Researcher: The target is the PDZ domain of a probable DegP-like periplasmic serine endoprotease from Rickettsia conorii: LKKDGKVSRGRLGVTIQDLTEDISEGLGLKNTRGVLVAKVQEDGPGDKAGIKTGDIIIEFADIPVKNTKKLRVIIADAPIDQEVKVKILRDK

The starting design is a 91-residue minibinder: SNYNLSRSERVGVFINLGAFIIKQKRRGKSAEEAVRLAERRAREKGVELSEEEKESLRRFYEVATGWRSFRSFLKTARVAQENVKQVRKVV

Predicted complex (target, then binder):
Amino acid sequence: LKKDGKVSRGRLGVTIQDLTEDISEGLGLKNTRGVLVAKVQEDGPGDKAGIKTGDIIIEFADIPVKNTKKLRVIIADAPIDQEVKVKILRDK
Amino acid sequence: SNYNLSRSERVGVFINLGAFIIKQKRRGKSAEEAVRLAERRAREKGVELSEEEKESLRRFYEVATGWRSFRSFLKTARVAQENVKQVRKVV
């Protein structure tokens, strides 16, 4: 392991954005809780886990995800080299 | 025109406009009206759309339906792709 805490944190290899009213309404969602996956790095952890562009992340490591700020904190605290569950909304 | 917005903030506005186009199409707006409204929405956020960006939204309007079309918009939006470079190798 590296090192001094910060370099040991995992990354998803995804670009994320808060849900806005426009995005939620455009996709037919009831609220703005969640995080839009705007891009997925090829062969990154998100890609390997089956996360796709356009997914809405609503839970990570059994913790509800309401916005990007919360998700970034959760990821920063997540253990390195351990699988965690990611719950997403996709199509429908 | 962009009110000192960062590149990532500008990209976020443009991504939002893709969803906005879907919304306007569902409301029965024509492509011309939808893009005009998108320009106004962008200006409210400090963004002046380029002609290329407006044309991209116009083309998207033609196929816009919901989640699947929005996913395609995200993948082909050159502005979004060019502004996302944050990924590092995972541990």

Where do they meet?

Modeller: Binder helix 1 runs along target Gln17, acidic Asp22 and Glu25, and neighbouring Ile23 and Gly26. Helix 4 covers the target's hydrophobic Leu27 and Leu36 and reaches Thr53 and Asp91, while the binder's tail lies near target Arg11. All structures and binding outcomes here are computed, not measured.

Researcher: Is lysine in place of binder Trp67 bad news for binding?

Modeller: Yes, predicted binding suffers badly. The tryptophan rests against target Leu27, Leu29, Ile56 and Leu89 through Asp91, and lysine leaves no reliable pose. A slender, charged chain probably cannot cover that largely hydrophobic patch.

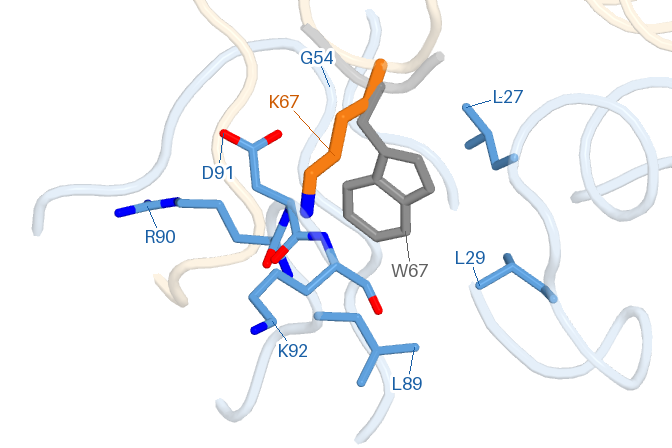
Lysine (orange) in place of binder Trp67 (gray), overlaid on the earlier pose, with target residues including Leu27, Leu29 and Leu89 in blue. Throughout, dashed lines are the polar contacts of just the one model drawn; the discussion ignores those that don't recur across predictions.

Researcher: Tell me if tyrosine in place of binder Arg68 compromises binding.

Modeller: Yes, predicted binding is compromised. The arginine only grazes target Asp91, yet the variant cannot be placed confidently. Lost charge attraction may contribute.

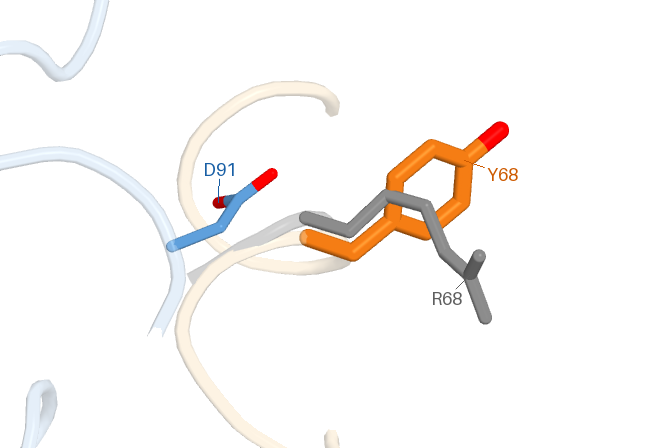
Tyrosine in place of binder Arg68, with target Asp91.

Researcher: Is binding preserved, improved or reduced with glutamate in place of binder Ala19?

Modeller: Greatly reduced, the prediction says. Alanine sits against target Ile23, and glutamate yields no dependable pose. It probably crowds that spot while bringing negative charge near target Asp22.

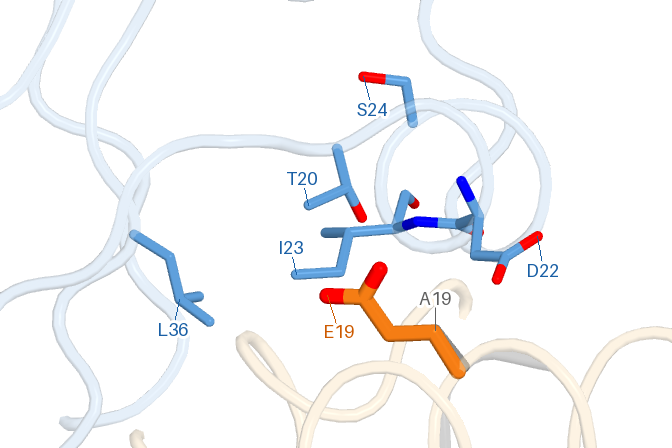
Glutamate in place of binder Ala19, overlaid on the earlier pose, with target Asp22 and Ile23.

Researcher: Is valine in place of binder Ile22 a neutral edit?

Modeller: No, it is predicted to be detrimental. Isoleucine leans on target Gly26, whereas the variant's placement is uncertain. Glycine offers no side chain, so the shorter valine may fail to reach it.

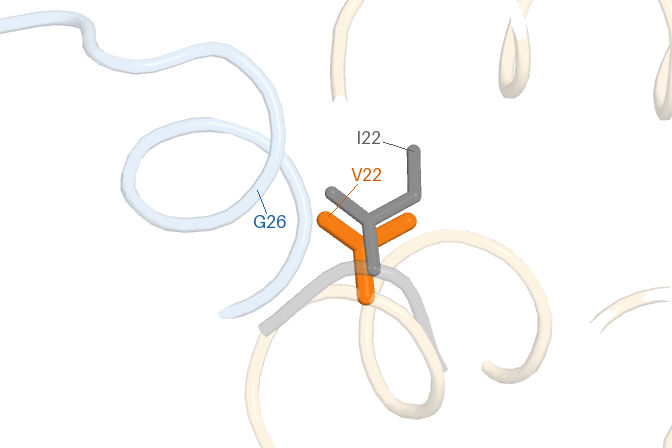
Valine in place of binder Ile22, with target Gly26.

Researcher: Give a verdict on leucine in place of binder Phe70 plus tryptophan in place of Arg71: tighter, looser or the same?

Modeller: Much looser, as modelled, with no trustworthy pose. Phe70 touches target Ile23, Leu27 and Leu36; Arg71 hydrogen-bonds to target Thr53's backbone and pairs with Asp91. Either edit could be responsible.

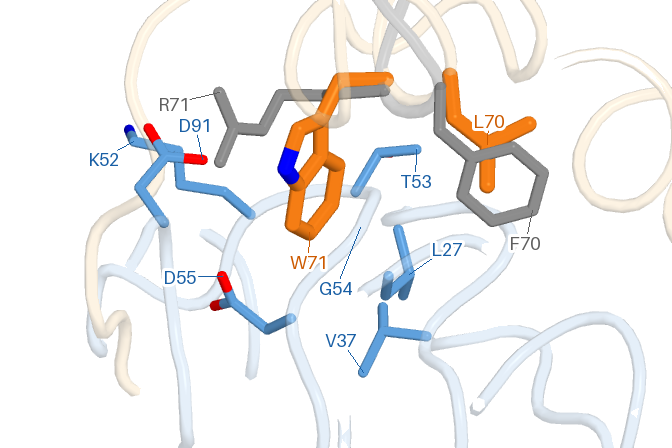
Leucine and tryptophan in place of binder Phe70 and Arg71, overlaid on the earlier pose, with target Leu27, Thr53 and Asp91.

Researcher: With alanine in place of binder Lys23, does the variant bind less or more avidly than the start?

Modeller: Far more avidly, by prediction, and it becomes the working design. Lysine's salt bridges to target Asp22 and Glu25 go, but alanine still touches Glu25, which now pairs with binder Arg27. Binder Trp67 gains target Lys92, while Phe70 loses target Ile23. A small residue may let the helix settle while a neighbour supplies the charge.

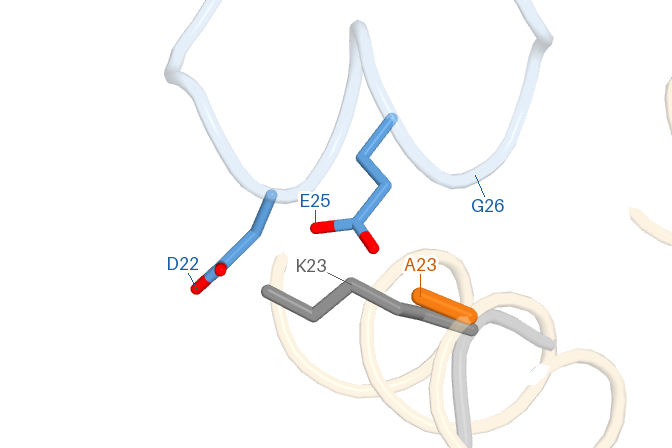
Alanine in place of binder Lys23, with target Asp22, Glu25 and Gly26.

Researcher: Is arginine in place of binder Ala19 bad news?

Modeller: Yes, predicted binding falls sharply. Alanine's contact with target Ile23 gives way to an uncertain pose. Both charges fare poorly here, suggesting that size is the problem.

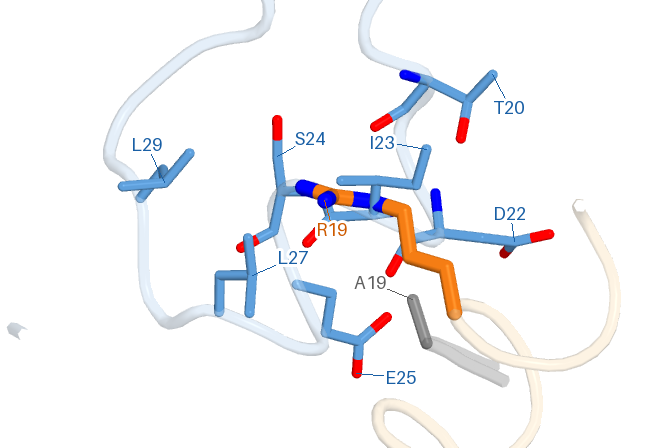
Arginine in place of binder Ala19, overlaid on the earlier pose, with target Asp22, Ile23 and Glu25.

Researcher: Tell me if leucine in place of binder Ala19, with valine in place of Arg78, compromises binding.

Modeller: Yes, severely, in the prediction, and no convincing pose emerges. Ala19 meets target Ile23, and Arg78 lies against like-charged target Lys39. Crowding at binder position 19 would fit the earlier variants, but neither edit is isolated.

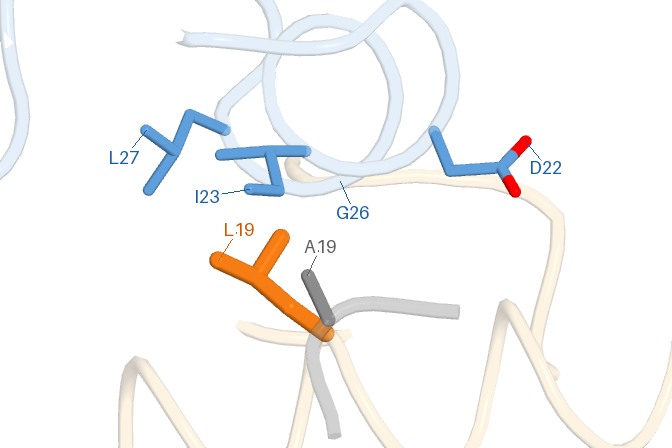
Leucine in place of binder Ala19, with target Ile23 and Leu27.

Researcher: Is binding preserved, improved or reduced with valine in place of binder Phe70?

Modeller: Predicted binding is much reduced. The ring spans target Leu27 and Leu36, and valine leaves the pose unresolved. It is probably too short to bridge them.

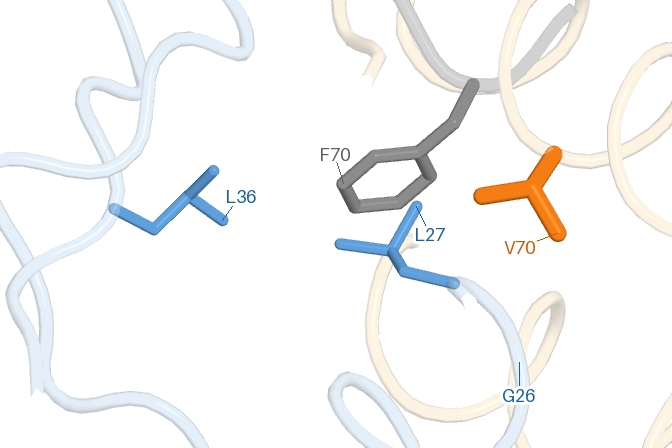
Valine in place of binder Phe70, with target Leu27 and Leu36.

Researcher: Is asparagine in place of binder Arg26 neutral?

Modeller: No, it is computed to be detrimental. Arginine hydrogen-bonds to the backbone of target Glu25 and Gly26. Asparagine makes no lasting contact, presumably lacking the reach, and binder Trp67 loses target Lys92.

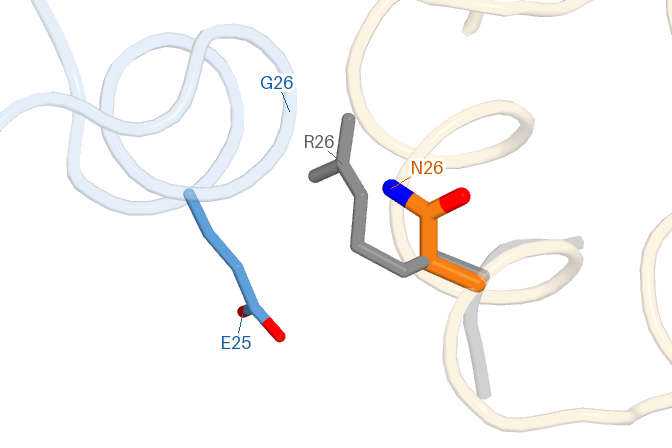
Asparagine in place of binder Arg26, with target Glu25 and Gly26.

Researcher: Your verdict on tyrosine in place of binder Phe70 plus valine in place of Leu74?

Modeller: About the same predicted binding, so neither edit is kept. Tyrosine retains target Leu27 and Leu36, suggesting that either aromatic ring serves. The pose shifts, and binder position 74 trades target Leu36 for Ala38 while keeping Thr53.

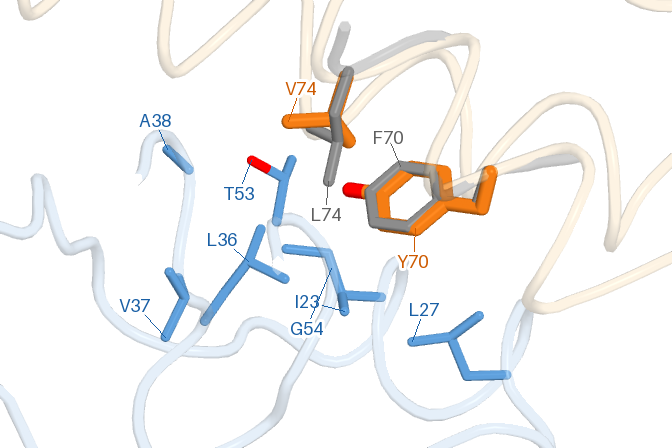
Tyrosine and valine in place of binder Phe70 and Leu74, with target Leu27, Leu36, Ala38 and Thr53.

Researcher: With methionine in place of binder Phe20, does the variant bind less or more avidly than the working design?

Modeller: Less avidly, as modelled. Both side chains touch target Asp22, and binder Phe70 even regains target Ile23, so the contacts don't explain the drop.

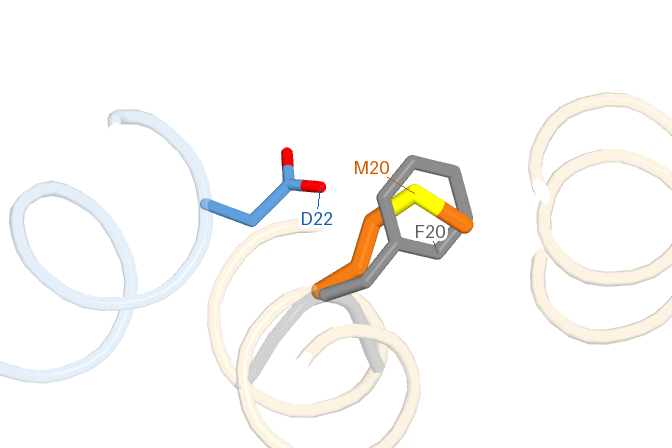
Methionine in place of binder Phe20, with target Asp22.

Researcher: Is leucine in place of binder Ala23 bad news?

Modeller: Yes, expected binding suffers greatly. Alanine touches only target Glu25; leucine adds Asp22 and Gly26, but the pose shifts and binder Trp67's contacts rearrange. Like lysine, it may be too bulky for the helix to seat well.

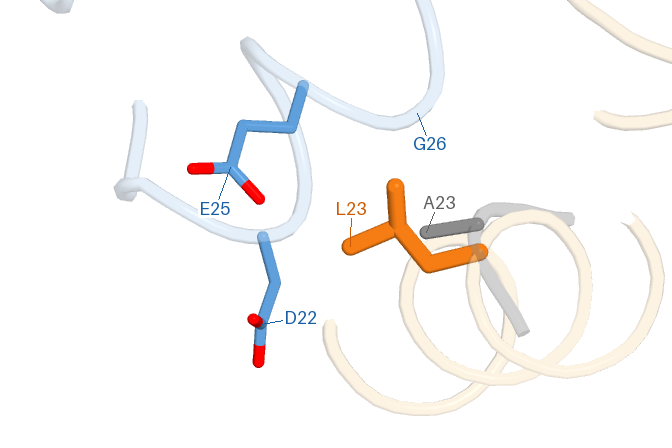
Leucine in place of binder Ala23, with target Asp22, Glu25 and Gly26.

Researcher: Tell me if aspartate in place of binder Lys89 compromises binding.

Modeller: It doesn't; predicted binding strengthens, and the edit joins the working design. Lysine has no stable partner, whereas aspartate forms a salt bridge with target Arg72 and a backbone hydrogen bond with Ile16. The pose shifts, and binder Val91 pairs backbones with target Leu12. Complementary charge plausibly anchors the tail.

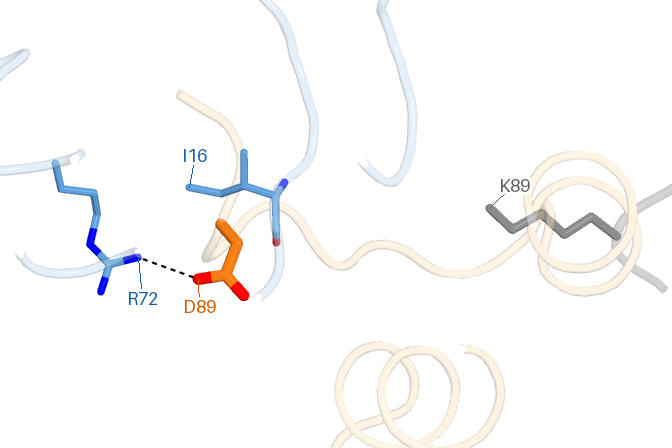
Aspartate in place of binder Lys89, with the old binder overlaid on the new pose beside target Ile16 and Arg72.

Researcher: Is binding preserved, improved or reduced with tyrosine in place of binder Trp67?

Modeller: Reduced, by prediction. Tyrosine hydrogen-bonds to the backbone of target Gly54 and Leu89 but loses Leu29 and Ile56, while binder Asn16 trades target Asp22 for Gln17 and Ile23. The new bonds apparently cannot replace tryptophan's broad surface.

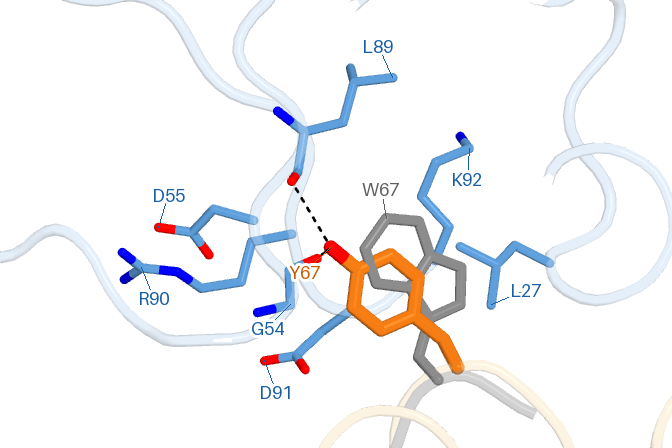
Tyrosine in place of binder Trp67, with target Leu27, Gly54 and Leu89.

Researcher: Is glycine in place of binder Val11, together with lysine in place of Gly12, neutral?

Modeller: No, the pair is predicted to be beneficial, and both are kept. Binder position 11 has no persistent contact either way. Lys12 keeps glycine's backbone hydrogen bond to target Gln17 and also rests against that residue. Binder Val87 and Val90 gain target Thr15 and Arg72 respectively, and Trp67 trades target Leu27 for Gly54. Covering Gln17 may help, but neither edit can be credited alone.

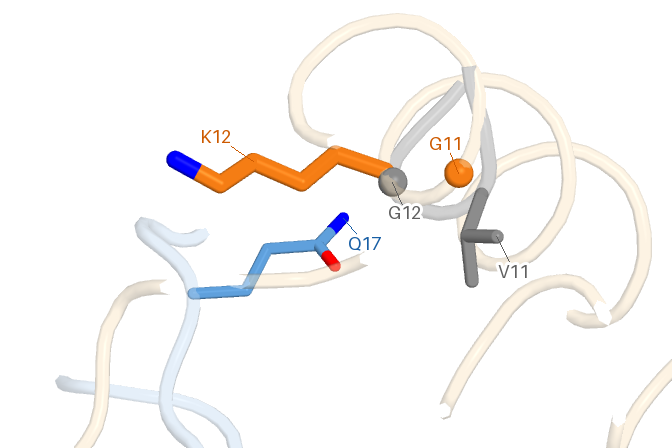
Glycine and lysine in place of binder Val11 and Gly12, with target Gln17.

Researcher: Which design is best overall?

Modeller: The one carrying Gly11, Lys12, Ala23 and Asp89, predicted to bind far better than the start, with a confidently modelled interface: SNYNLSRSERGKVFINLGAFIIAQKRRGKSAEEAVRLAERRAREKGVELSEEEKESLRRFYEVATGWRSFRSFLKTARVAQENVKQVRDVV

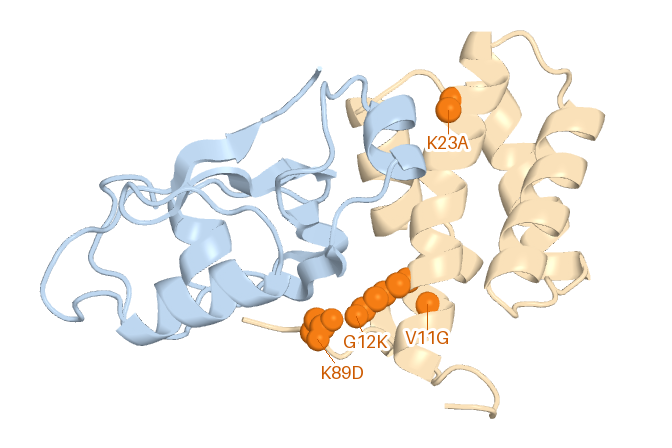
The final complex, with the target pale blue, the binder pale orange and side chains differing from the start as orange spheres.

Researcher: What does this target want from a binder?

Modeller: On helix 1, the predictions favor small alanines at 19 and 23, facing target Ile23 and Glu25. Around them, they favor binder Phe20, Ile22 and a long Arg26 that reaches the target's backbone, with Gly11 and Lys12 supported only as a pair.

On helix 4, they favor a broad tryptophan at 67, arginine at 68 near target Asp91, and an aromatic ring at 70 over target Leu27 and Leu36. In the tail, they favor aspartate at 89, opposite target Arg72.

They argue against bulk at binder positions 19 and 23, even with an attractive charge, and against smaller side chains at 22, 26, 67 and 70.